Side chains that shape a nanobody's predicted binding to Antitoxin YwqK

The target was Antitoxin YwqK from Corallococcus.

Target sequence: MRLKTYDDLTWEAEQVFLHDVPFTGSIYVESSSGVPIEETFYVDGLRQGPERTWHESGLLAEEVFYWRNRWHGTSRAWLADGTMIEDCVYLHGVCVVERRWSHSGQLKKDWRSSPDDPAFDLIARIREADGDGPPIDW

Starting nanobody, numbered sequentially along the chain: EVQLVESGGGLVQPGRSLTLSCAASGFISIAGVMGWYRQAPGKQRELVAAIISIFTKYADSVKGRFTISRDNAKNSIYLQMNSLRPEDTALYYCARETGHDNPGNLVWGQGTQVTVSS

Predicted complex (target, then binder):
Amino acid sequence: MRLKTYDDLTWEAEQVFLHDVPFTGSIYVESSSGVPIEETFYVDGLRQGPERTWHESGLLAEEVFYWRNRWHGTSRAWLADGTMIEDCVYLHGVCVVERRWSHSGQLKKDWRSSPDDPAFDLIARIREADGDGPPIDW
Amino acid sequence: EVQLVESGGGLVQPGRSLTLSCAASGFISIAGVMGWYRQAPGKQRELVAAIISIFTKYADSVKGRFTISRDNAKNSIYLQMNSLRPEDTALYYCARETGHDNPGNLVWGQGTQVTVSS
Repeated sequence: MRLKTYDDLTWEAEQVFLHDVPFTGSIYVESSSGVPIEETFYVDGLRQGPERTWHESGLLAEEVFYWRNRWHGTSRAWLADGTMIEDCVYLHGVCVVERRWSHSGQLKKDWRSSPDDPAFDLIARIREADGDGPPIDW
Repeated sequence: EVQLVESGGGLVQPGRSLTLSCAASGFISIAGVMGWYRQAPGKQRELVAAIISIFTKYADSVKGRFTISRDNAKNSIYLQMNSLRPEDTALYYCARETGHDNPGNLVWGQGTQVTVSS
């Protein structure tokens, strides 16, 4: 199910509801000219799957993957000409790979976490509470 | 290089209004959950308001007085603060959240000071 903004949607306790039922589907926003400019996917009222934004040209501007309201998977961003400026990987809201470029294409950040990072204790607690989510190869 | 830059803070008398601005650079849009946080002297940082897509939420202490908004064309979010009180005195931060309960995963600005005093 794909809904336009301003339908009978509510946001309560970090869940989105349609007519008091947790929403599964996507919600999109259009520009004044009717072109989609953002779309967010939900499962049982929680952000799950991609969140996308587009340039006016129709090219993808930003894409972030969620699992149960947390960034989980890739996070990517592009300039209007298609040049990538961000390519990151998140596990349950924690960044584990970060690559960023300047607008002229110069690499500005190239970092990868290690298994010894204390952040993996937090990741493990989130997995225990909320489940593992989709496997992410990183 | 993602940067969030806050502006609009200042010294004001109780009952007055301020508008805070947060501009994002290094991103083309402000997708994801964006929020305003504040930290008063001697207190922990707290969420003031958050926005994602068409949805907003507010801390109970500011409901009805503060309004968060977004301007995608300017790649910015705003906080309109009305009926300011001395207890609103704090350093206000703009942040982009990657999950609402993962404090180590926020991208933060430098903050803008709001002081409400007669």

All structures and binding outcomes here were predicted by a computer model, and none was measured in an experiment.

The first step was I52N, in the binder's CDR2 loop, where Ile52 rested against target Trp11 and Arg47. Our model estimated that the substitution greatly diminished binding. The variant could not be placed on the target with confidence. Asparagine is close to isoleucine in size but polar, so it probably made a poor partner for the tryptophan ring. The starting design remained the template, the best design so far and the basis for the next substitution.

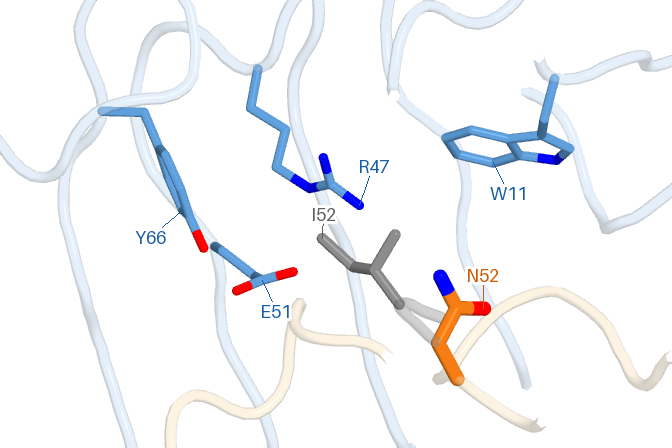
I52N beside target Trp11, Arg47, Glu51 and Tyr66, with the old side chain in gray, the new one in orange and the target's residues in blue. Throughout, dashed lines are the polar contacts of just the one model drawn; the description keeps to bonds found in a majority of the models.

A50I enlarged a nearby CDR2 residue, an alanine that only grazed target Trp11. Our model suggested that this hindered recognition of the target. No reliable complex emerged to show why, though a branched side chain may have needed more room than there was beside the tryptophan. The template kept Ala50.

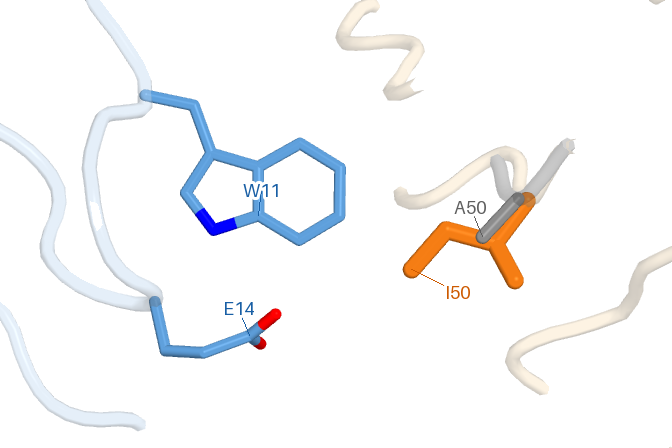
A50I near target Trp11 and Glu14, with the variant overlaid on the template's pose.

S53D put a negative charge into CDR2, where Ser53 lay in light contact with target Val29 and Glu38. The prediction was that, should this substitution be made, recognition would deteriorate sharply. The model found no convincing way to seat the variant. Repulsion between the new aspartate and target Glu38 was a plausible cause, and the serine stayed.

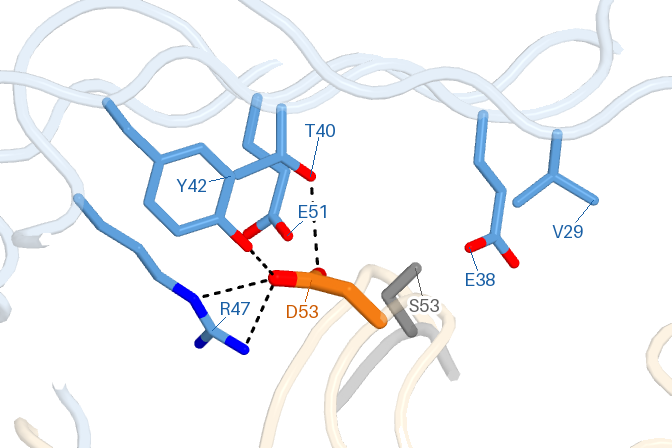
S53D among target Val29, Glu38, Thr40, Tyr42, Arg47 and Glu51.

The next step, A31I, was in CDR1. Binder Ala31 only just reached target Glu51, Thr53 and Glu62. Taken on its own, the substitution appeared to favor binding in the model. Ile31 packed against all three residues and also target Val64, although binder Arg96 lost its salt bridge to target Glu62. These target residues lie in strands, and even the glutamates offer nonpolar carbon below their charged tips. Isoleucine probably covered a surface that alanine had left underused. A31I became part of the template.

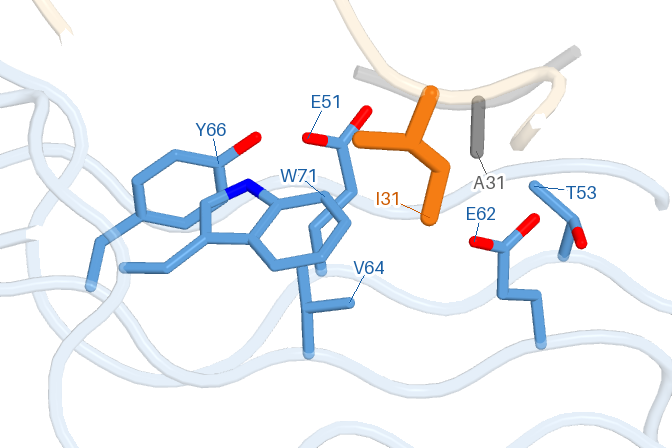
A31I with target Glu51, Thr53, Glu62, Val64, Tyr66 and Trp71.

F55Q was evaluated next. In CDR2, Phe55 sat against a largely hydrophobic patch formed by target Leu9, Thr10, Trp11, Val16 and Ile27. This binder was predicted to bind far more weakly than the template, and it was set aside. Its position on the target was uncertain. Burying an amide means stripping water from it, and this patch probably offered too few hydrogen bonds in return.

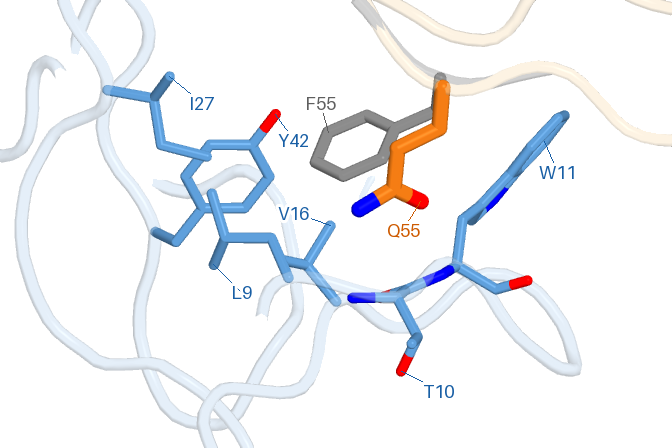
F55Q overlaid on the template's pose, with target Leu9, Thr10, Trp11, Val16, Ile27 and Tyr42.

F55Y added a hydroxyl to the same ring, which lay against target Trp11 and its hydrophobic neighbors. With this substitution, the binder's predicted hold on the target loosened dramatically. Again there was no dependable structure to inspect. Tyrosine often passes for a conservative replacement, but here its longer, polar tip may have found neither space nor a partner. Phe55 stayed in the template.

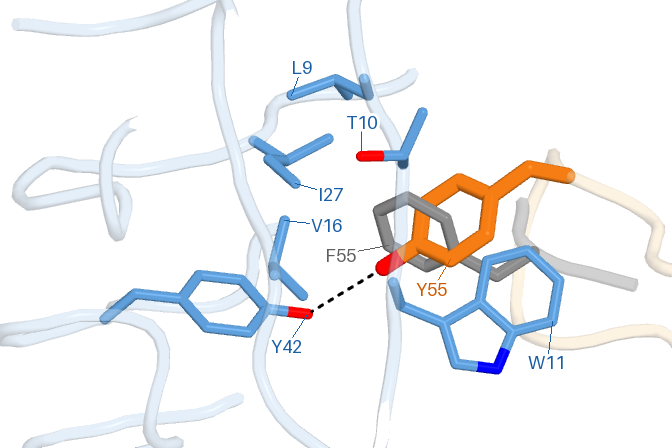
F55Y with target Leu9, Thr10, Trp11, Val16, Ile27 and Tyr42.

H100P changed CDR3, where His100 brushed target Tyr90, Gly93 and Val94. Our model estimated that it boosted binding. Pro100 lay against different target residues, Glu14, Asn69 and Arg70. Binder Thr98 gained a backbone-to-backbone hydrogen bond with target Trp71 and packing against Tyr90, and binder Ile31 now reached Trp71 too. Meanwhile, binder Val33 and Ala50 stopped packing against target Trp11. Proline restricts the backbone, so it may have held CDR3 in a shape that suited the surface around Trp71. The template now carried A31I+H100P.

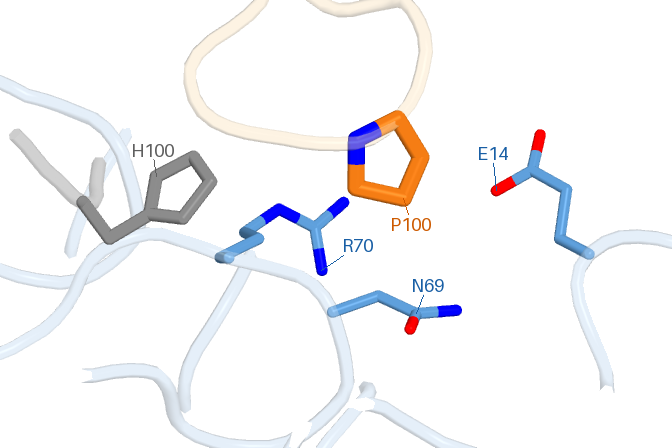
H100P near target Glu14, Asn69 and Arg70, with the previous binder overlaid on the variant's pose.

T98G removed a CDR3 side chain. Thr98 packed against target Trp71, Tyr90 and Gly93, and hydrogen-bonded to the backbones of Trp71 and Gly93. Our model suggested that the substitution hindered recognition, and it was not kept. Gly98 made no lasting contact with the target. Glycine can still form backbone hydrogen bonds, so threonine's packing and lower flexibility had probably helped keep the main chain in position.

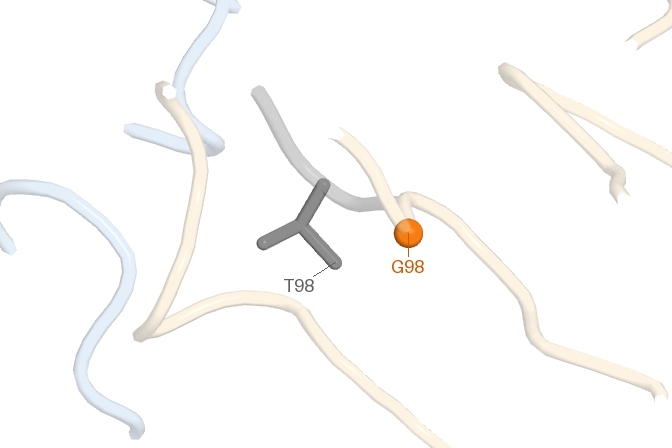
T98G, with the template overlaid on the variant's pose and no target residue close enough to draw.

I31S returned to CDR1, where Ile31 lay across target Glu51, Thr53, Glu62, Val64 and Trp71. Should serine take its place, the model predicted, recognition would deteriorate severely. No trustworthy arrangement of the complex was found. Together with the alanine comparison, this suggested that the position needed nonpolar bulk, despite its charged surroundings. The template retained Ile31.

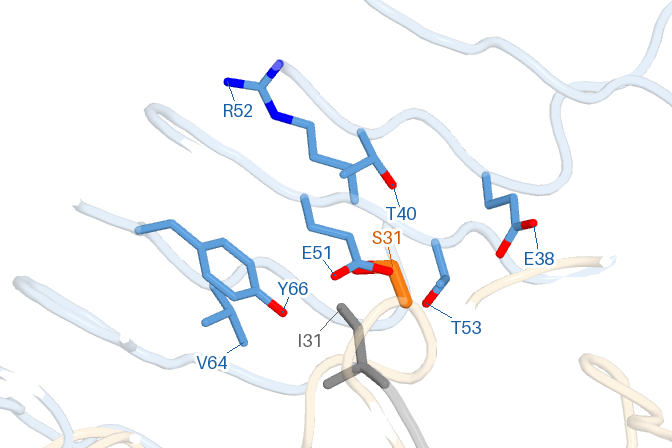
I31S overlaid on the template's pose, near target residues including Glu51, Thr53, Val64 and Tyr66.

E97L replaced a CDR3 glutamate that made only glancing contact with target Trp71. Taken on its own, it appeared to strongly disfavor predicted binding. Leu97 found no stable contact, and the binder shifted on the target. Binder Pro100 moved against target Trp71 and Tyr90, while binder Ile31 lost its packing with Val64 and Trp71, and binder Ile52 came away from Arg47. The glutamate's own contacts did not explain so large an effect, though it may have supported the loop's shape. It stayed in the template.

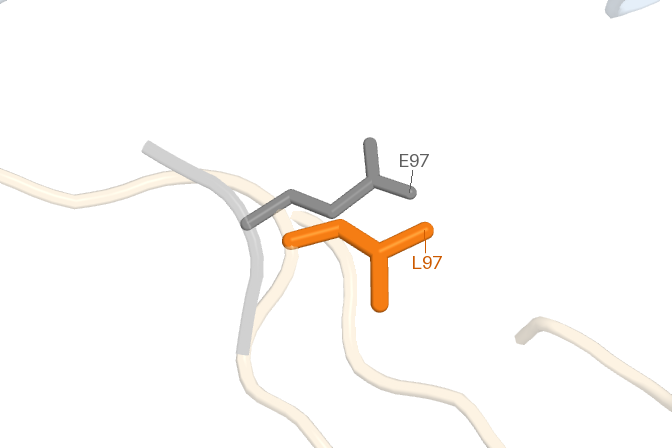
E97L, with the template superimposed on the variant's pose and no target residue within drawing range.

F55M was evaluated next, putting a flexible, sulfur-containing chain where the phenylalanine ring met target Leu9, Thr10, Trp11, Val16 and Ile27. This binder was predicted to bind more weakly than the template. Met55 kept those contacts except Thr10, but the binder changed position. Its Val33 and Ala50 regained target Trp11, while its Ile31 and Arg96 lost their packing against target Trp71 and its Thr98 lost the backbone bond there. Methionine suited the patch's nonpolar character but perhaps fixed the binder's orientation less well. It was not carried forward.

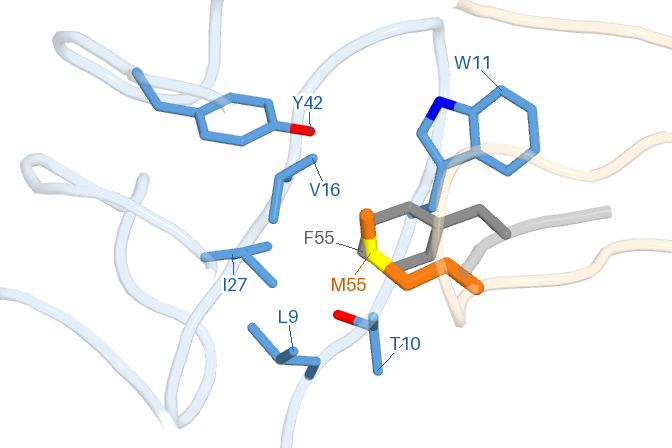
F55M beside target Leu9, Thr10, Trp11, Val16, Ile27 and Tyr42.

I28D introduced an acid into CDR1, where Ile28 lightly touched target Ala61, Glu62, Ala77, Ile85 and Glu86. With this substitution, the modelled hold on the target loosened greatly. Asp28 only skimmed target Glu62 and Ile85, and the binder moved. Its Glu97 formed a salt bridge with target Arg47 and its Pro100 engaged Trp71, but its Ile31, Arg96 and Thr98 lost interactions with that tryptophan. A negative charge was probably unwelcome among nonpolar and acidic neighbors. Ile28 was retained.

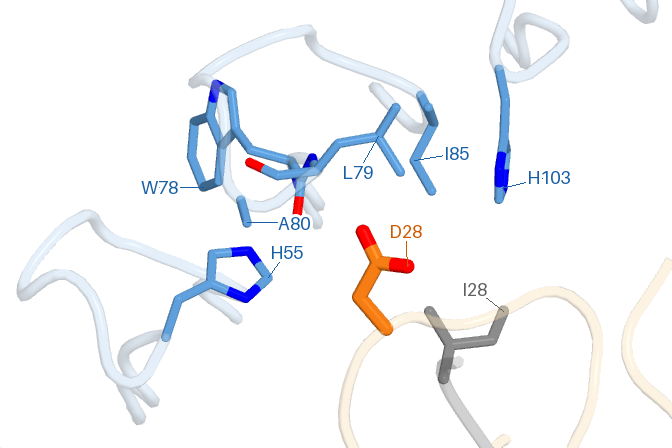
I28D with target His55, Trp78, Leu79, Ala80, Ile85 and His103, the template overlaid on the variant's pose.

P100T exchanged the CDR3 proline that rested on target Glu14, Asn69 and Arg70. Our model estimated that this diminished binding. Thr100 instead packed against target Gly93 and formed a backbone hydrogen bond with it. Binder Glu97 gained a salt bridge to target Arg47, but binder Ile31, Arg96 and Thr98 again gave up interactions with Trp71. Neither threonine nor histidine supported the Thr98 backbone bond, consistent with proline organizing the loop. The template kept Pro100.

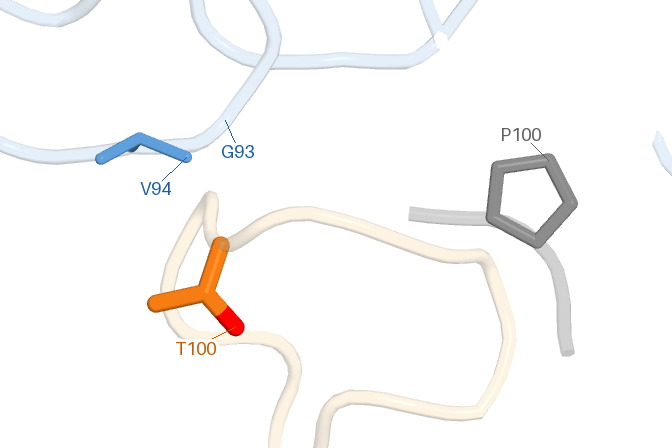
P100T near target Gly93 and Val94, with the template overlaid on the variant's pose.

I52N was then tried on the A31I+H100P template, in which Ile52 still leaned on target Trp11 and Arg47. Our model suggested that it severely hindered recognition, and once more could not settle on a bound position. The gains in the other loops apparently could not make up for a polar residue beside target Trp11. The isoleucine stayed.

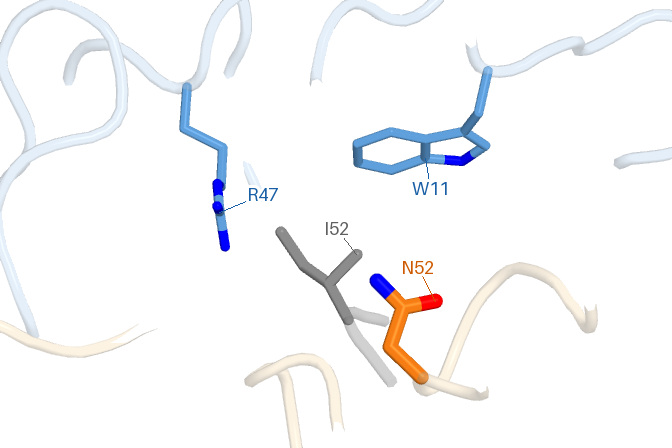
I52N with target Trp11 and Arg47.

E97M revisited the CDR3 glutamate at the edge of target Trp71. Should this substitution be made, recognition was expected to deteriorate steeply. Met97 had no persistent contact, and the binder again shifted, with its Pro100 taking over the backbone bond and packing that its Thr98 had made with Trp71. Two nonpolar replacements had now behaved alike, which supported an indirect role for Glu97 in positioning CDR3. The template was unchanged.

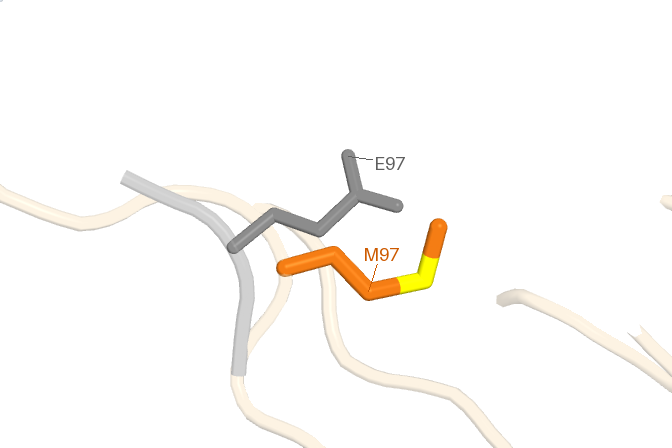
E97M, with the template laid over the variant's pose and no target residue near enough to show.

I54Y placed an aromatic ring in CDR2, where Ile54 packed against target Tyr6. Taken on its own, it appeared to heavily disfavor binding in the model. Tyr54 kept that contact and added target Val29, but the binder was displaced. Its Ile52, Phe55 and Thr98 lost their packing against target Arg47, Ile27 and Tyr90, respectively. Making room for the ring probably cost more across the interface than it gained locally, and the substitution was dropped.

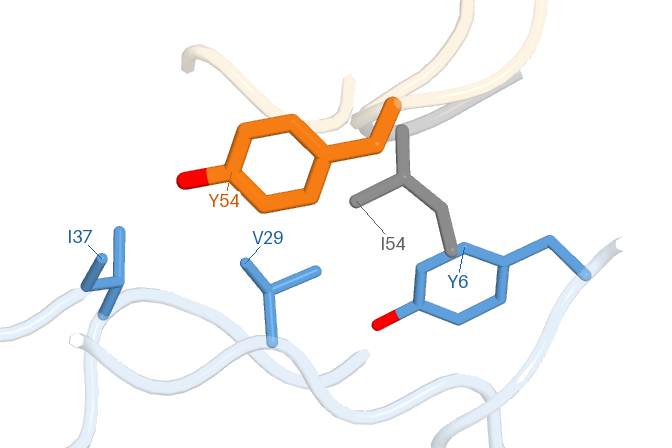
I54Y near target Tyr6, Val29 and Ile37, with the template overlaid on the variant's pose.

F55L was evaluated next, swapping in a smaller, branched side chain for the ring that contacted target Leu9, Thr10, Trp11, Val16 and Ile27. This binder was predicted to bind far more strongly than the template. Leu55 held all those contacts except Thr10. Binder Val33 and Ala50 regained target Trp11 and binder Ile28 packed against target Ile85, although binder Ile52 lost Arg47. Methionine had touched the same residues, but leucine also preserved the interactions around target Trp71. Its compact, less flexible shape may have let the binder sit well against both tryptophans. F55L was kept.

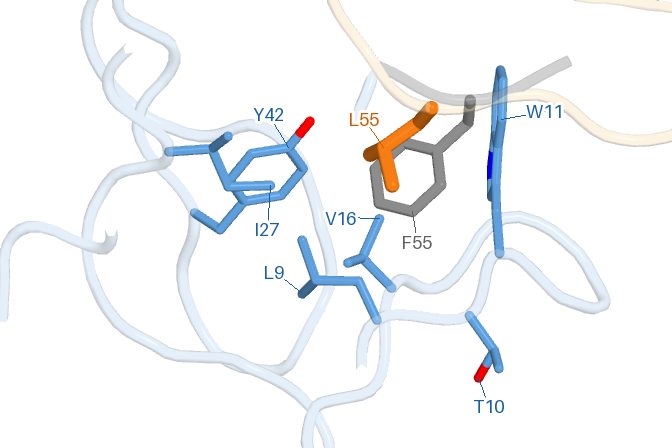
F55L among target Leu9, Thr10, Trp11, Val16, Ile27 and Tyr42.

The best design in the series was A31I+F55L+H100P. It had a confidently modelled interface and was predicted to bind far better than the starting nanobody.

Final sequence: EVQLVESGGGLVQPGRSLTLSCAASGFISIIGVMGWYRQAPGKQRELVAAIISILTKYADSVKGRFTISRDNAKNSIYLQMNSLRPEDTALYYCARETGPDNPGNLVWGQGTQVTVSS

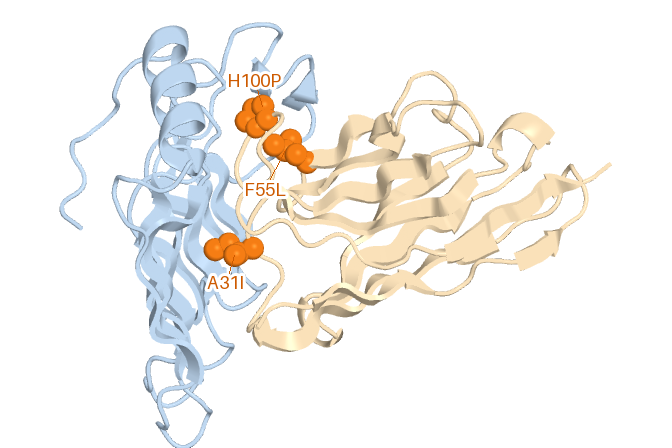
The whole final complex, with the target in pale blue, the binder in pale orange and the side chains of A31I+F55L+H100P as orange spheres.

The predictions favored a binder that engaged target Trp11 and Trp71 at the same time. Around Trp11, that meant nonpolar CDR2 side chains of suitable size: a small Ala50, Ile52, and leucine at position 55, where it outranked phenylalanine and methionine. Ile54 covered target Tyr6 nearby. In CDR1, the model preferred the bulk of Ile31 across the target's strands and a nonpolar Ile28 beside target Ile85. In CDR3, it favored Thr98 against Trp71, a rigid Pro100, and Glu97 despite its scant direct contact.

Polar contacts completed the final model, with binder Ser53, Arg70 and Asn72 meeting target Glu38, and binder Ser29 bonding to target Thr53 and Glu62. Of these binder residues, only Ser53 was varied. The predictions argued against acids at binder positions 28 and 53, polar side chains at 31, 52 and 55, extra bulk at 50 and 54, and any substitution that gained a local contact while pulling Thr98 away from the target's Trp71.